Residue replacements in a nanobody against an Xcc1710-like protein

The target is an Xcc1710-like domain-containing protein, possibly a single domain of it: MPLNQEHPDYTYALRAADGRHAKVNEQILQQSFILMPDELVEHWPVPSLGQLQPAHMDAVLALNPAVILLGTGERQQFPSTDVLAACLTRGIGLEAMTNAAAARTYNVLASEGRRVALAMIVGG

The starting binder is a nanobody, numbered sequentially along its chain: QVKLEESGGGLVQAGGSLRLSCAASGRTFSSSAMGWFRQTPGKERELVAAIFDPGGILHYADSVKGRFTISRDNAKSTVYLQMNSLKPEDTAVYYCAAIDPLVLKFYWGPGTQVTVSS

Here is the predicted structure of the unmutated complex.
């Protein structure tokens, strides 16, 4: 269940998310994307978790986040340890969760002023 | 707050062994990842070994595979790094790190010096 914030104090809020689409403010996204409170990267070339490689995290890490949330679709799934290590090497943790949970957690962290990056896998 | 403190560093001859410990203290602690980093002067800090949860899945840098073993005692909130067949190139400050999944924060210890003499 996405968080509903009637009056967010950051630019991009997650309004809804599942494994096939997400609503960022009024925009519907049907492909994987990267979101920061102040920036949206609409295309992230990771259509499924099984295709996620360490190098795909370069685009996320380039945004200099303090924490990464990985939305893995309708079910919580876990990336390879190589993907996790690519983030950890930079001193940045990655937490994998369902897209719905990631959207809720993202909104909370963004409202707290934290530099959260949400990398959401949307496919289908 | 979680605090990490390393111990077990020191001077050792090449070919020797050391065991590092990292104790977590503060509130009841759980982690999604714990690991060891090292840093030599003039270089960026590098990941040496990590334990990723769930599953306790281990990861090692290529430079230490077969020589170092990471392990953990969850009851004591402690992670260990057994370092065998040490080389002068392993000389560095070794840092413990952990991710607290409750608050989604990354914590570092202050580091412990390991010096391997030839």
């Amino acid at each position: 269940m996405p968080l509903n914030q009637e009056h967010p104090d950051y630019t991009y809020a997650l309004r809804a998310a599942d494994g096939r689409h997400a609503k960022v403010n009024e925009q519907i996204l049907q492909q994987s994307f990267i979101l920061m409170p102040d920036e949206l990267v609409e295309h992230w070339p990771v259509p499924s978790l099984g295709q996620l490689q360490p190098a795909h995290m370069d685009a996320v890490l380039a945004l200099n986040p303090a924490v990464i949330l990985l939305g893995t679709g309708e079910r919580q799934q876990f990336p390879s340890t190589d993907v996790l290590a690519a983030c950890l090497t930079r001193g940045i943790g990655l937490e994998a969760m369902t897209n719905a949970a990631a959207a809720r957690t993202y909104n909370v962290l963004a409202s707290e002023g934290r530099r959260v990056a949400l990398a959401m896998i949307v496919g289908g | 707050q979680v605090k990490l403190e390393e111990s077990g560093g020191g001077l050792v001859q090449a070919g020797g062994s050391l065991r590092l410990s990292c104790a977590a203290s503060g509130r009841t602690f759980s982690s999604s990842a714990m690991g060891w980093f090292r840093q030599t002067p003039g270089k960026e800090r590098e990941l040496v070994a990590a334990i990723f949860d769930p599953g306790g899945i281990l990861h090692y840098a290529d430079s230490v595979k077969g020589r170092f073993t990471i392990s953990r005692d969850n009851a004591k909130s402690t992670v260990y790094l057994q370092m065998n067949s040490l080389k002068p190139e392993d000389t560095a400050v070794y840092y413990c790190a952990a991710i607290d999944p409750l608050v989604l924060k990354f914590y570092w210890g202050p580091g412990t010096q390991v010096t391997v003499s030839s």

Every structure and every effect on binding described here is a computer prediction, not a measurement.

1. We begin with p.Phe52Gln in the binder's CDR2 and p.Leu104Gln in its CDR3, and the pair is predicted to bind far worse than the starting design, our incumbent. In that design, Phe52 lies against a target helix, at Thr81, Leu84, Ala85 and Leu88. Leu104 rests on the target's Glu95 and Leu109, and its backbone hydrogen-bonds to the target's Arg114. With the glutamines in place, the binder cannot be positioned reliably. Polar amides are probably poor substitutes for these hydrophobic side chains, but we cannot divide the blame between them.

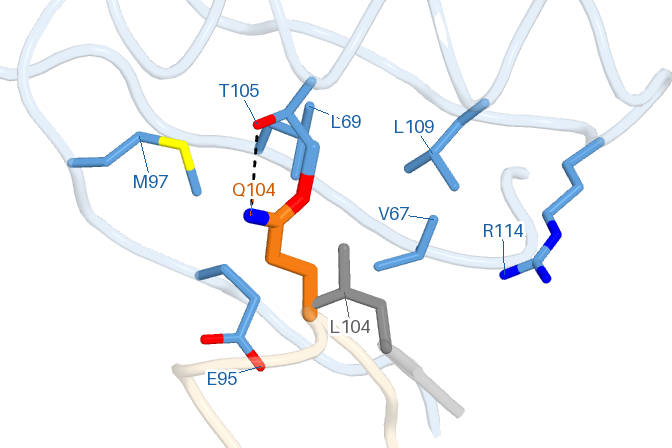
The p.Leu104Gln replacement near target residues including Glu95, Leu109 and Arg114, with the old side chain in gray, the new one in orange and the target's residues in blue. In every panel, a dashed line is a polar contact in that particular model; the text goes by what most predictions agree on, which may be fewer bonds.

2. With p.Ser32Lys, in CDR1, the modelled interaction gets weaker. The binder's Ser32 makes a hydrogen bond to Glu95, on a strand of the target. Lysine looks like a natural partner for a glutamate, yet here it only leans against Glu95, without a hydrogen bond or a salt bridge. It seems that a long, flexible side chain cannot reproduce what the short hydroxyl does.

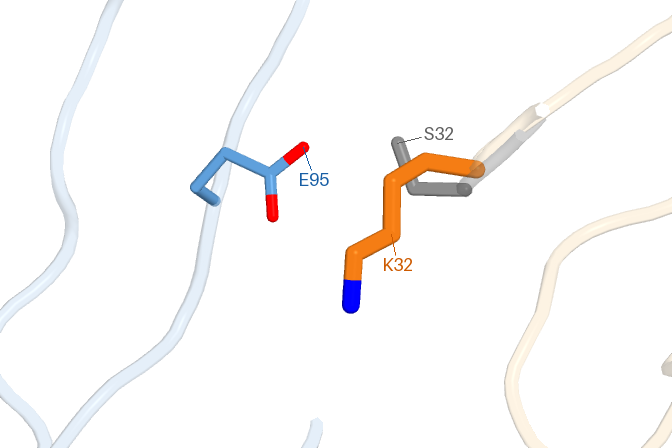
The p.Ser32Lys replacement beside the target's Glu95.

3. The CDR2 replacement p.Pro54Val is predicted to diminish binding sharply. Pro54 sits against Phe78, in a target loop, whereas the valine variant has no trustworthy bound arrangement for us to inspect. Valine is hydrophobic and close to proline in size, but it lacks the ring that restrains the backbone. Proline may therefore be shaping CDR2 as well as touching the target.

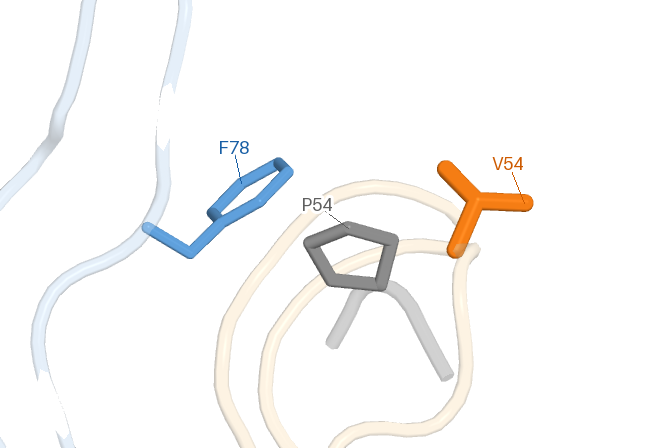
The p.Pro54Val replacement beside the target's Phe78.

4. At the same position, p.Pro54Leu is predicted to bind worse than the incumbent. Leucine keeps no consistent contact with the target, and the neighboring binder residue, Asp53, now meets the target's Phe78. A charged carboxylate is probably a poorer companion for that aromatic ring than proline is. The exchange of partners also suggests that the loop shifts once proline is gone.

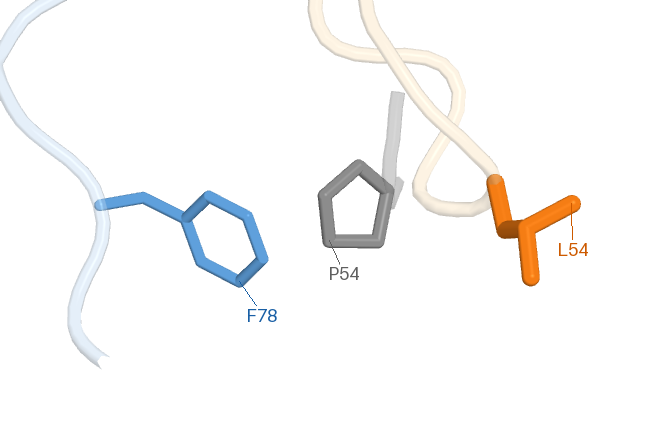
The p.Pro54Leu replacement with the target's Phe78.

5. Back in CDR1, p.Ser32Arg is predicted to weaken binding greatly. In place of serine's hydrogen bond, the arginine lies along the target's Glu95 and forms a salt bridge with it. That looks attractive, so the contacts alone do not explain the result. Taken with the lysine variant, it suggests that this position has little room for a long side chain, even one of complementary charge.

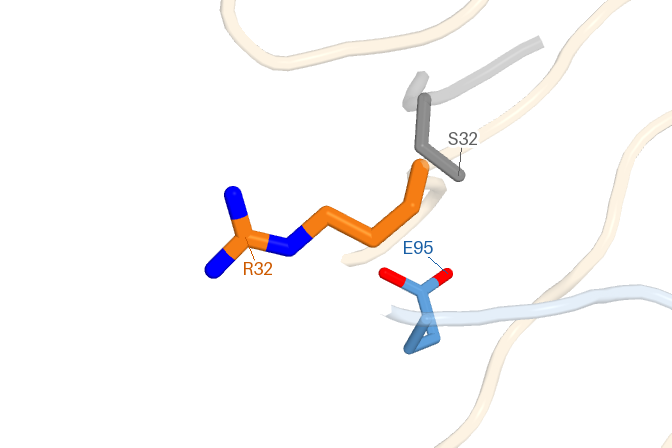
The p.Ser32Arg replacement with the target's Glu95.

6. For p.Ala50Lys, in CDR2, the modelled interaction gets much weaker. The binder's Ala50 only grazes the target's Leu88, and with lysine there, no dependable model of the complex emerges. A likely reason is that a long, charged side chain has nowhere to go against this hydrophobic helix face. A residue that contributes little contact may still need to be small. After these variants, the starting design is still the incumbent.

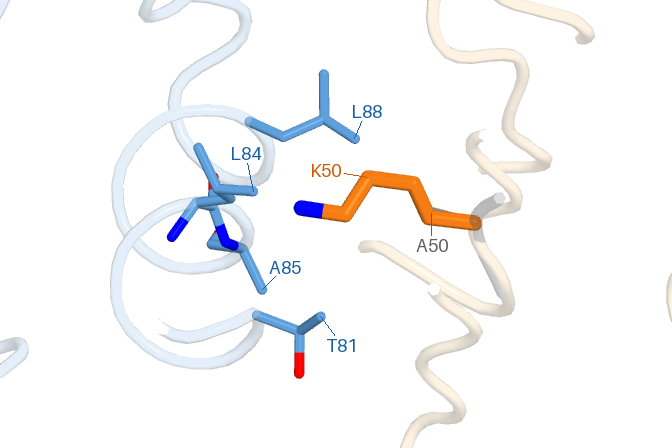
The p.Ala50Lys variant laid onto the earlier design's pose, with the target's Thr81, Leu84, Ala85 and Leu88.

7. Two CDR3 replacements come together, p.Pro101Arg and p.Phe106Met, and this variant is predicted to bind far better. Arg101, like the proline before it, makes only glancing contact with the target's Glu95. At position 106, phenylalanine touches the target's Leu88 and Gly91, while methionine touches Gly91 and Ile92. In the binder's framework, Phe37 loses the target's Thr89 and Leu47 loses its Ala85. These contacts do not readily account for so large a gain. Arginine may supply a favorable charge near Glu95, and flexible methionine may follow the surface more easily than a rigid ring, but neither replacement is tested alone. Both are carried forward in the new incumbent.

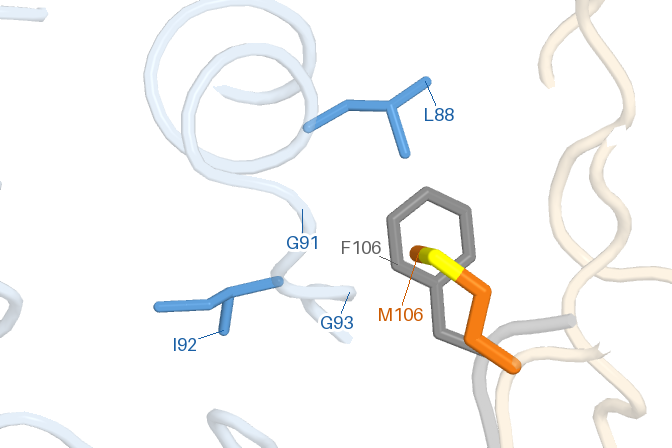
The p.Phe106Met replacement with the target's Leu88, Gly91, Ile92 and Gly93.

8. Combining p.Ser32Tyr in CDR1 with p.Ile57Leu in CDR2 is predicted to diminish binding substantially. Tyrosine gives up serine's hydrogen bond to the target's Glu95, spreads across Leu84, Leu94 and Glu95, and hydrogen-bonds to the backbone of Leu94. Leu57 touches the target's Thr81, just as isoleucine does. Elsewhere in the binder, Arg101 gains a salt bridge to Glu95 and Met106 reaches Leu88. So a richer set of contacts accompanies a poorer prediction. Bulk at position 32 is a plausible cause, given lysine and arginine, though we cannot exclude a cost from Leu57.

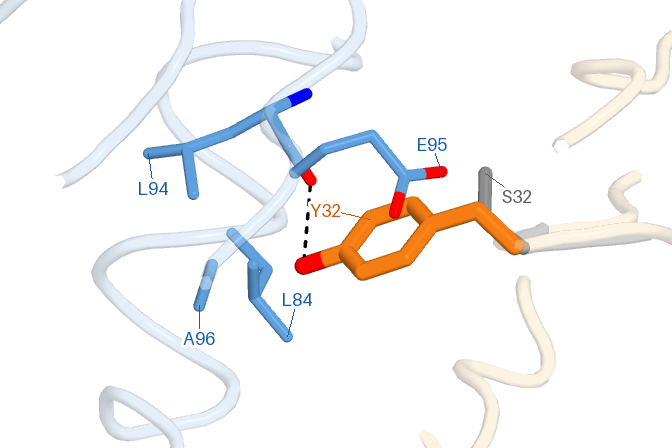
The p.Ser32Tyr replacement with the target's Leu84, Leu94, Glu95 and Ala96.

9. When p.Phe52Asp in CDR2 is paired with p.Ile99Val in CDR3, the modelled interaction gets far weaker. Aspartate keeps none of phenylalanine's steady contacts with the target helix. Ile99 brushes the target's Leu88, Gly93 and Glu95, and the shorter valine brushes only the latter two. The binder also loses the Ser32 hydrogen bond and the contacts of Pro54 with Phe78 and Ile57 with Thr81. Arg101 gains a salt bridge to Glu95 and Leu104 gains contact with Leu109, evidently without making up the difference. Putting a charge against the hydrophobic helix is the likelier problem, but this variant does not isolate it.

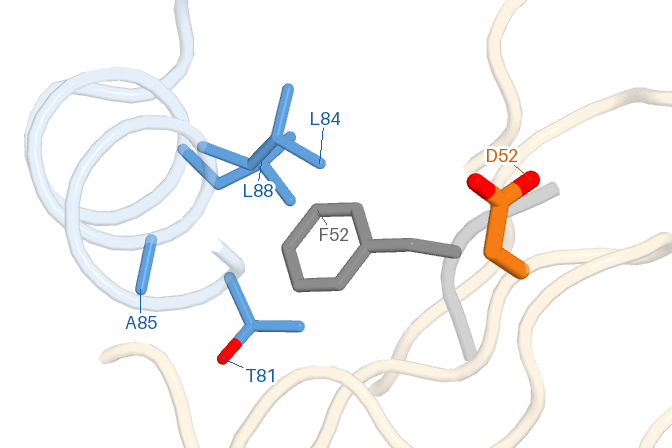
The p.Phe52Asp replacement with the target's Thr81, Leu84, Ala85 and Leu88.

10. On its own, p.Phe52Leu is predicted to bind much worse than the incumbent. Leucine still reaches the target's Thr81 and Leu84, but it lets go of Ala85 and Leu88. The binder's Arg101 again picks up a salt bridge to Glu95. Here we have a single replacement that preserves hydrophobic character, so hydrophobicity alone appears insufficient. The helix seems to need the breadth of the aromatic ring, which spans successive turns.

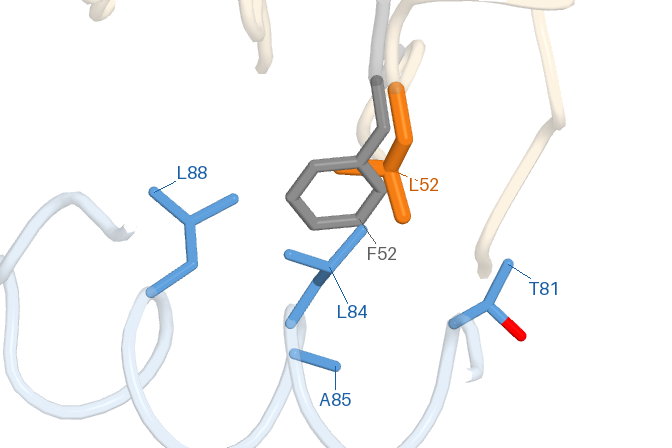
The p.Phe52Leu replacement with the target's Thr81, Leu84, Ala85 and Leu88.

11. In CDR3, p.Met106Gln is predicted to weaken binding considerably. Glutamine keeps methionine's contact with the target's Gly91 but loses Ile92. The binder's Phe37, Leu47 and Ile99 gain contacts with Thr89, Ala85 and Leu88, respectively, all of which are also present in the starting design. Since glutamine and methionine are similar in length, the loss probably reflects polarity: an amide is costly to bury when it finds no hydrogen-bonding partner.

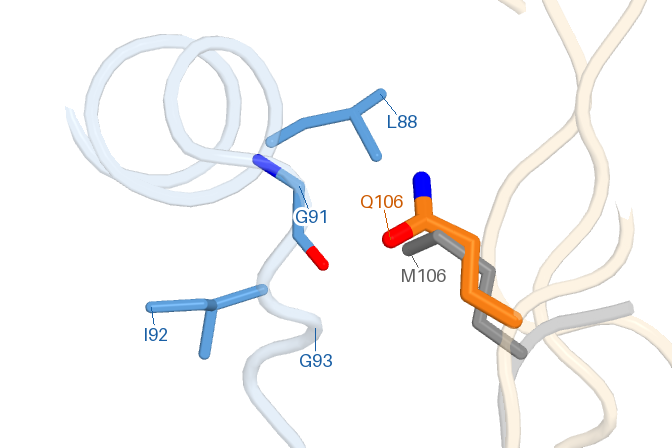
The p.Met106Gln replacement with the target's Leu88, Gly91, Ile92 and Gly93.

12. The variant carrying p.Ala33Glu in CDR1 together with p.Phe52Leu is predicted to bind far worse. Ala33 lightly touches the target's Leu88, and glutamate lightly touches Leu84 instead. Leu52 once more covers only Thr81 and Leu84. The binder's Ser32 loses its hydrogen bond to Glu95, while Arg101 gains the salt bridge. Because p.Phe52Leu already carries a large penalty alone, we learn little about the glutamate, except that it offers no rescue.

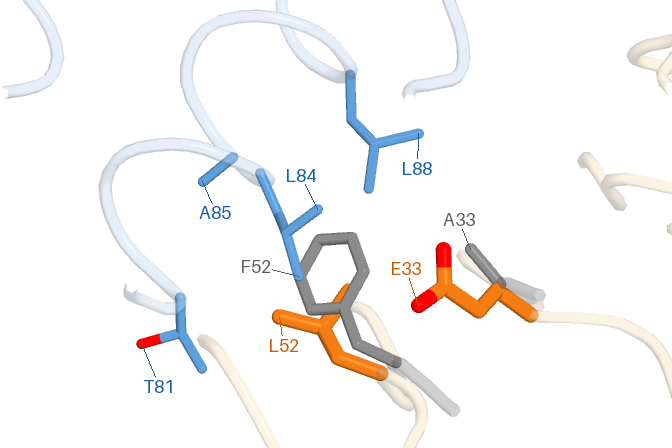
The p.Phe52Leu and p.Ala33Glu replacements with the target's Thr81, Leu84, Ala85 and Leu88.

13. We meet p.Pro54Val again, now alongside Arg101 and Met106, and it is predicted to diminish binding. This time the complex can be modelled, and valine retains the contact with the target's Phe78. The losses show up nearby, where the binder's Phe52 slips away from Thr81 and Ala85. That fits the idea that proline holds CDR2 in a shape that presents Phe52 to the helix. The penalty is smaller than in the starting design, but it points the same way.

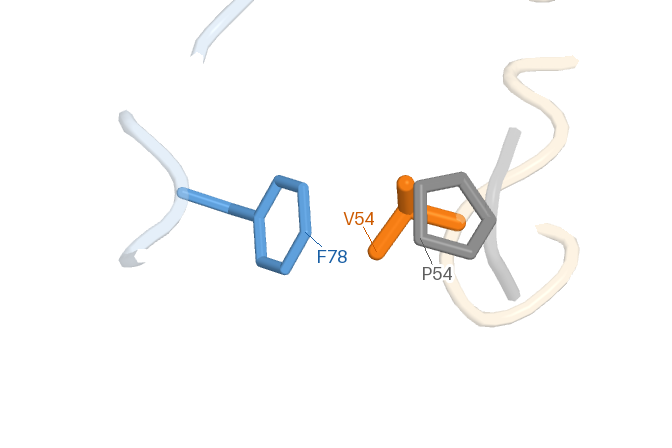
The p.Pro54Val replacement next to the target's Phe78.

14. Further along CDR2, p.Ile57Gly is predicted to boost binding. Isoleucine rests against the target's Thr81, whereas glycine, having no side chain, scarcely reaches it. No new contact appears to explain the gain. Perhaps the branched side chain crowds the helix, or glycine lets the loop adopt a more comfortable backbone conformation. Either reading is compatible with the earlier variant containing the equally bulky Leu57. Gly57 is kept, and this variant becomes the incumbent.

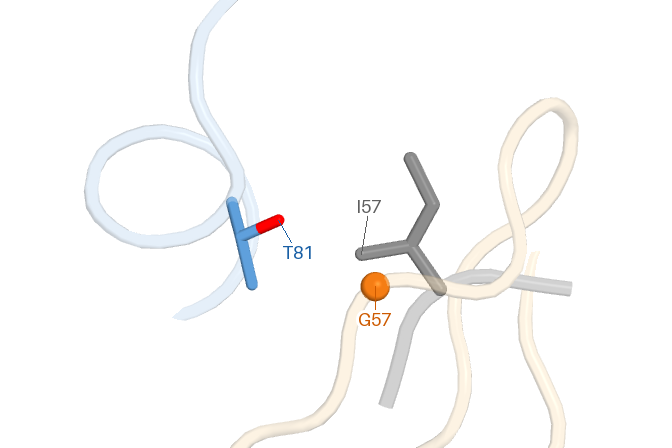
The p.Ile57Gly replacement beside the target's Thr81.

15. With p.Met106Asp in CDR3, the modelled interaction gets weaker. Methionine lies against the target's Gly91 and Ile92, while the short, charged aspartate holds no lasting contact at all. Both polar replacements at this position thus fall short of methionine, which suggests that the patch prefers a nonpolar side chain long enough to reach it.

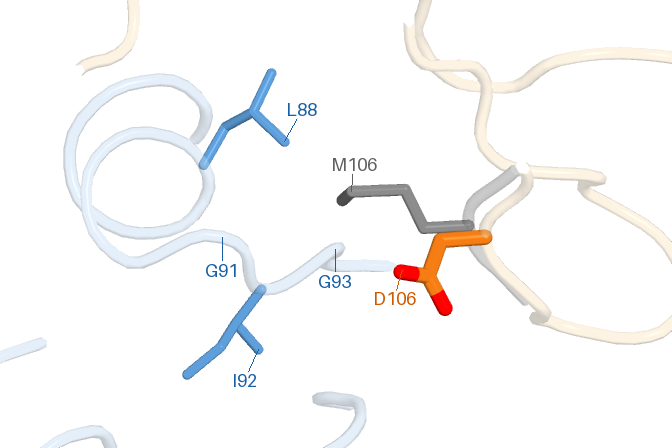
The p.Met106Asp replacement with the target's Leu88, Gly91, Ile92 and Gly93.

16. Also in CDR3, p.Ile99Phe is predicted to strengthen binding. Where isoleucine merely skims the target's Leu88, Gly93 and Glu95, phenylalanine settles against Gly93 and the strand residues Val67 and Leu94. The larger ring appears to fill a hydrophobic space that isoleucine, and presumably valine, leaves open. Around it, the binder's Arg101 forms a salt bridge to Glu95, and Met106 trades Gly91 for Leu88. We have seen that salt bridge in several losing variants, so the new packing is the more persuasive explanation. Phe99 is carried into the new incumbent.

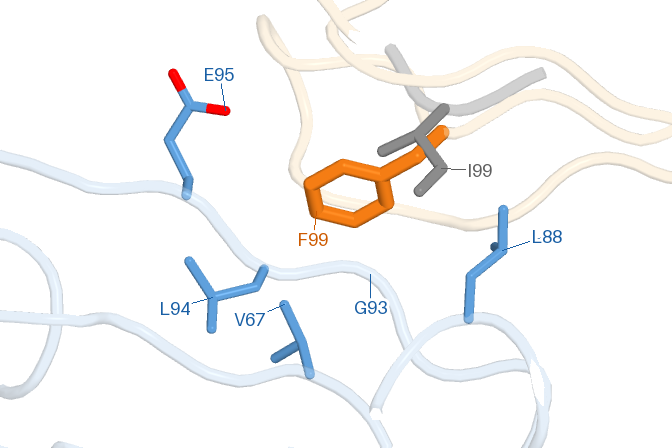
The p.Ile99Phe replacement with the target's Val67, Leu88, Gly93, Leu94 and Glu95.

17. The CDR2 replacement p.His59Phe is predicted to leave binding about the same. Histidine and phenylalanine both lie against the target's Ala85, and the binder's Trp108 gains a contact with Gly91 to no evident benefit. Either flat ring seems adequate here, so the incumbent stands with His59.

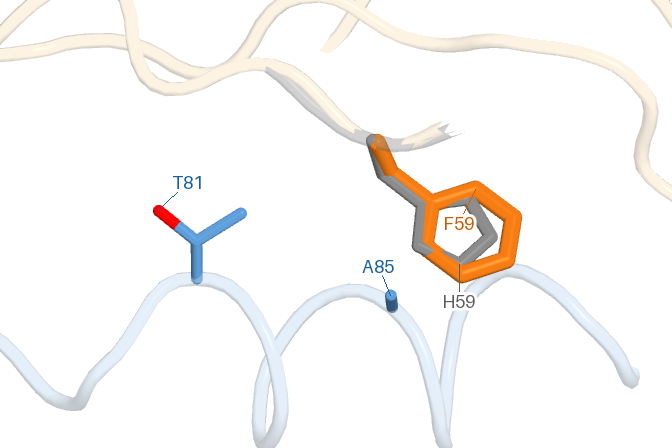
The p.His59Phe replacement with the target's Thr81 and Ala85.

The best design overall carries p.Ile57Gly, p.Ile99Phe, p.Pro101Arg and p.Phe106Met. It is predicted to bind far better than the starting nanobody, and its interface is modelled with confidence.

Its sequence is: QVKLEESGGGLVQAGGSLRLSCAASGRTFSSSAMGWFRQTPGKERELVAAIFDPGGGLHYADSVKGRFTISRDNAKSTVYLQMNSLKPEDTAVYYCAAFDRLVLKMYWGPGTQVTVSS

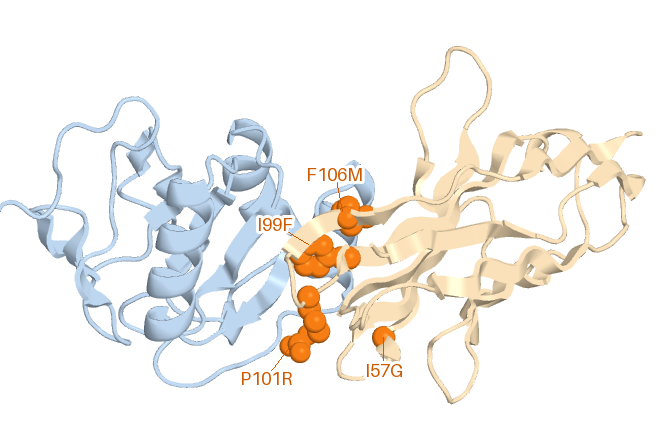
The whole final complex, with the target in pale blue, the binder in pale orange and the side chains that differ from the start as orange spheres.

So what does this target want from a binder? The predictions favor hydrophobic cover for its helix from Thr81 to Thr89. The binder's Phe52 is central, and leucine cannot stand in for its ring. Framework residues Phe37 and Leu47 help cover Leu88, and either histidine or phenylalanine at 59 serves against Ala85. The rest of CDR2 does best with alanine rather than lysine at 50, proline at 54 facing the target's Phe78, and glycine at 57.

In CDR3, the predictions favor an aromatic ring at 99 against the target's Val67, Gly93 and Leu94, and a nonpolar methionine at 106, which arrives together with Arg101. The target's Glu95 is met by a hydrogen bond from the small Ser32 and a salt bridge from Arg101. The binder's Val103 and Leu104 hydrogen-bond through their backbones to the target's Arg114, with Lys105 alongside and the Leu104 side chain against Leu109, although none of these is varied alone.

The predictions argue against long or bulky side chains at 32, smaller or polar ones at 52, polar ones at 106, and giving up the proline at 54. They also caution against judging a replacement by its contacts alone, since a new salt bridge can accompany weaker predicted binding, and removing a side chain can strengthen it.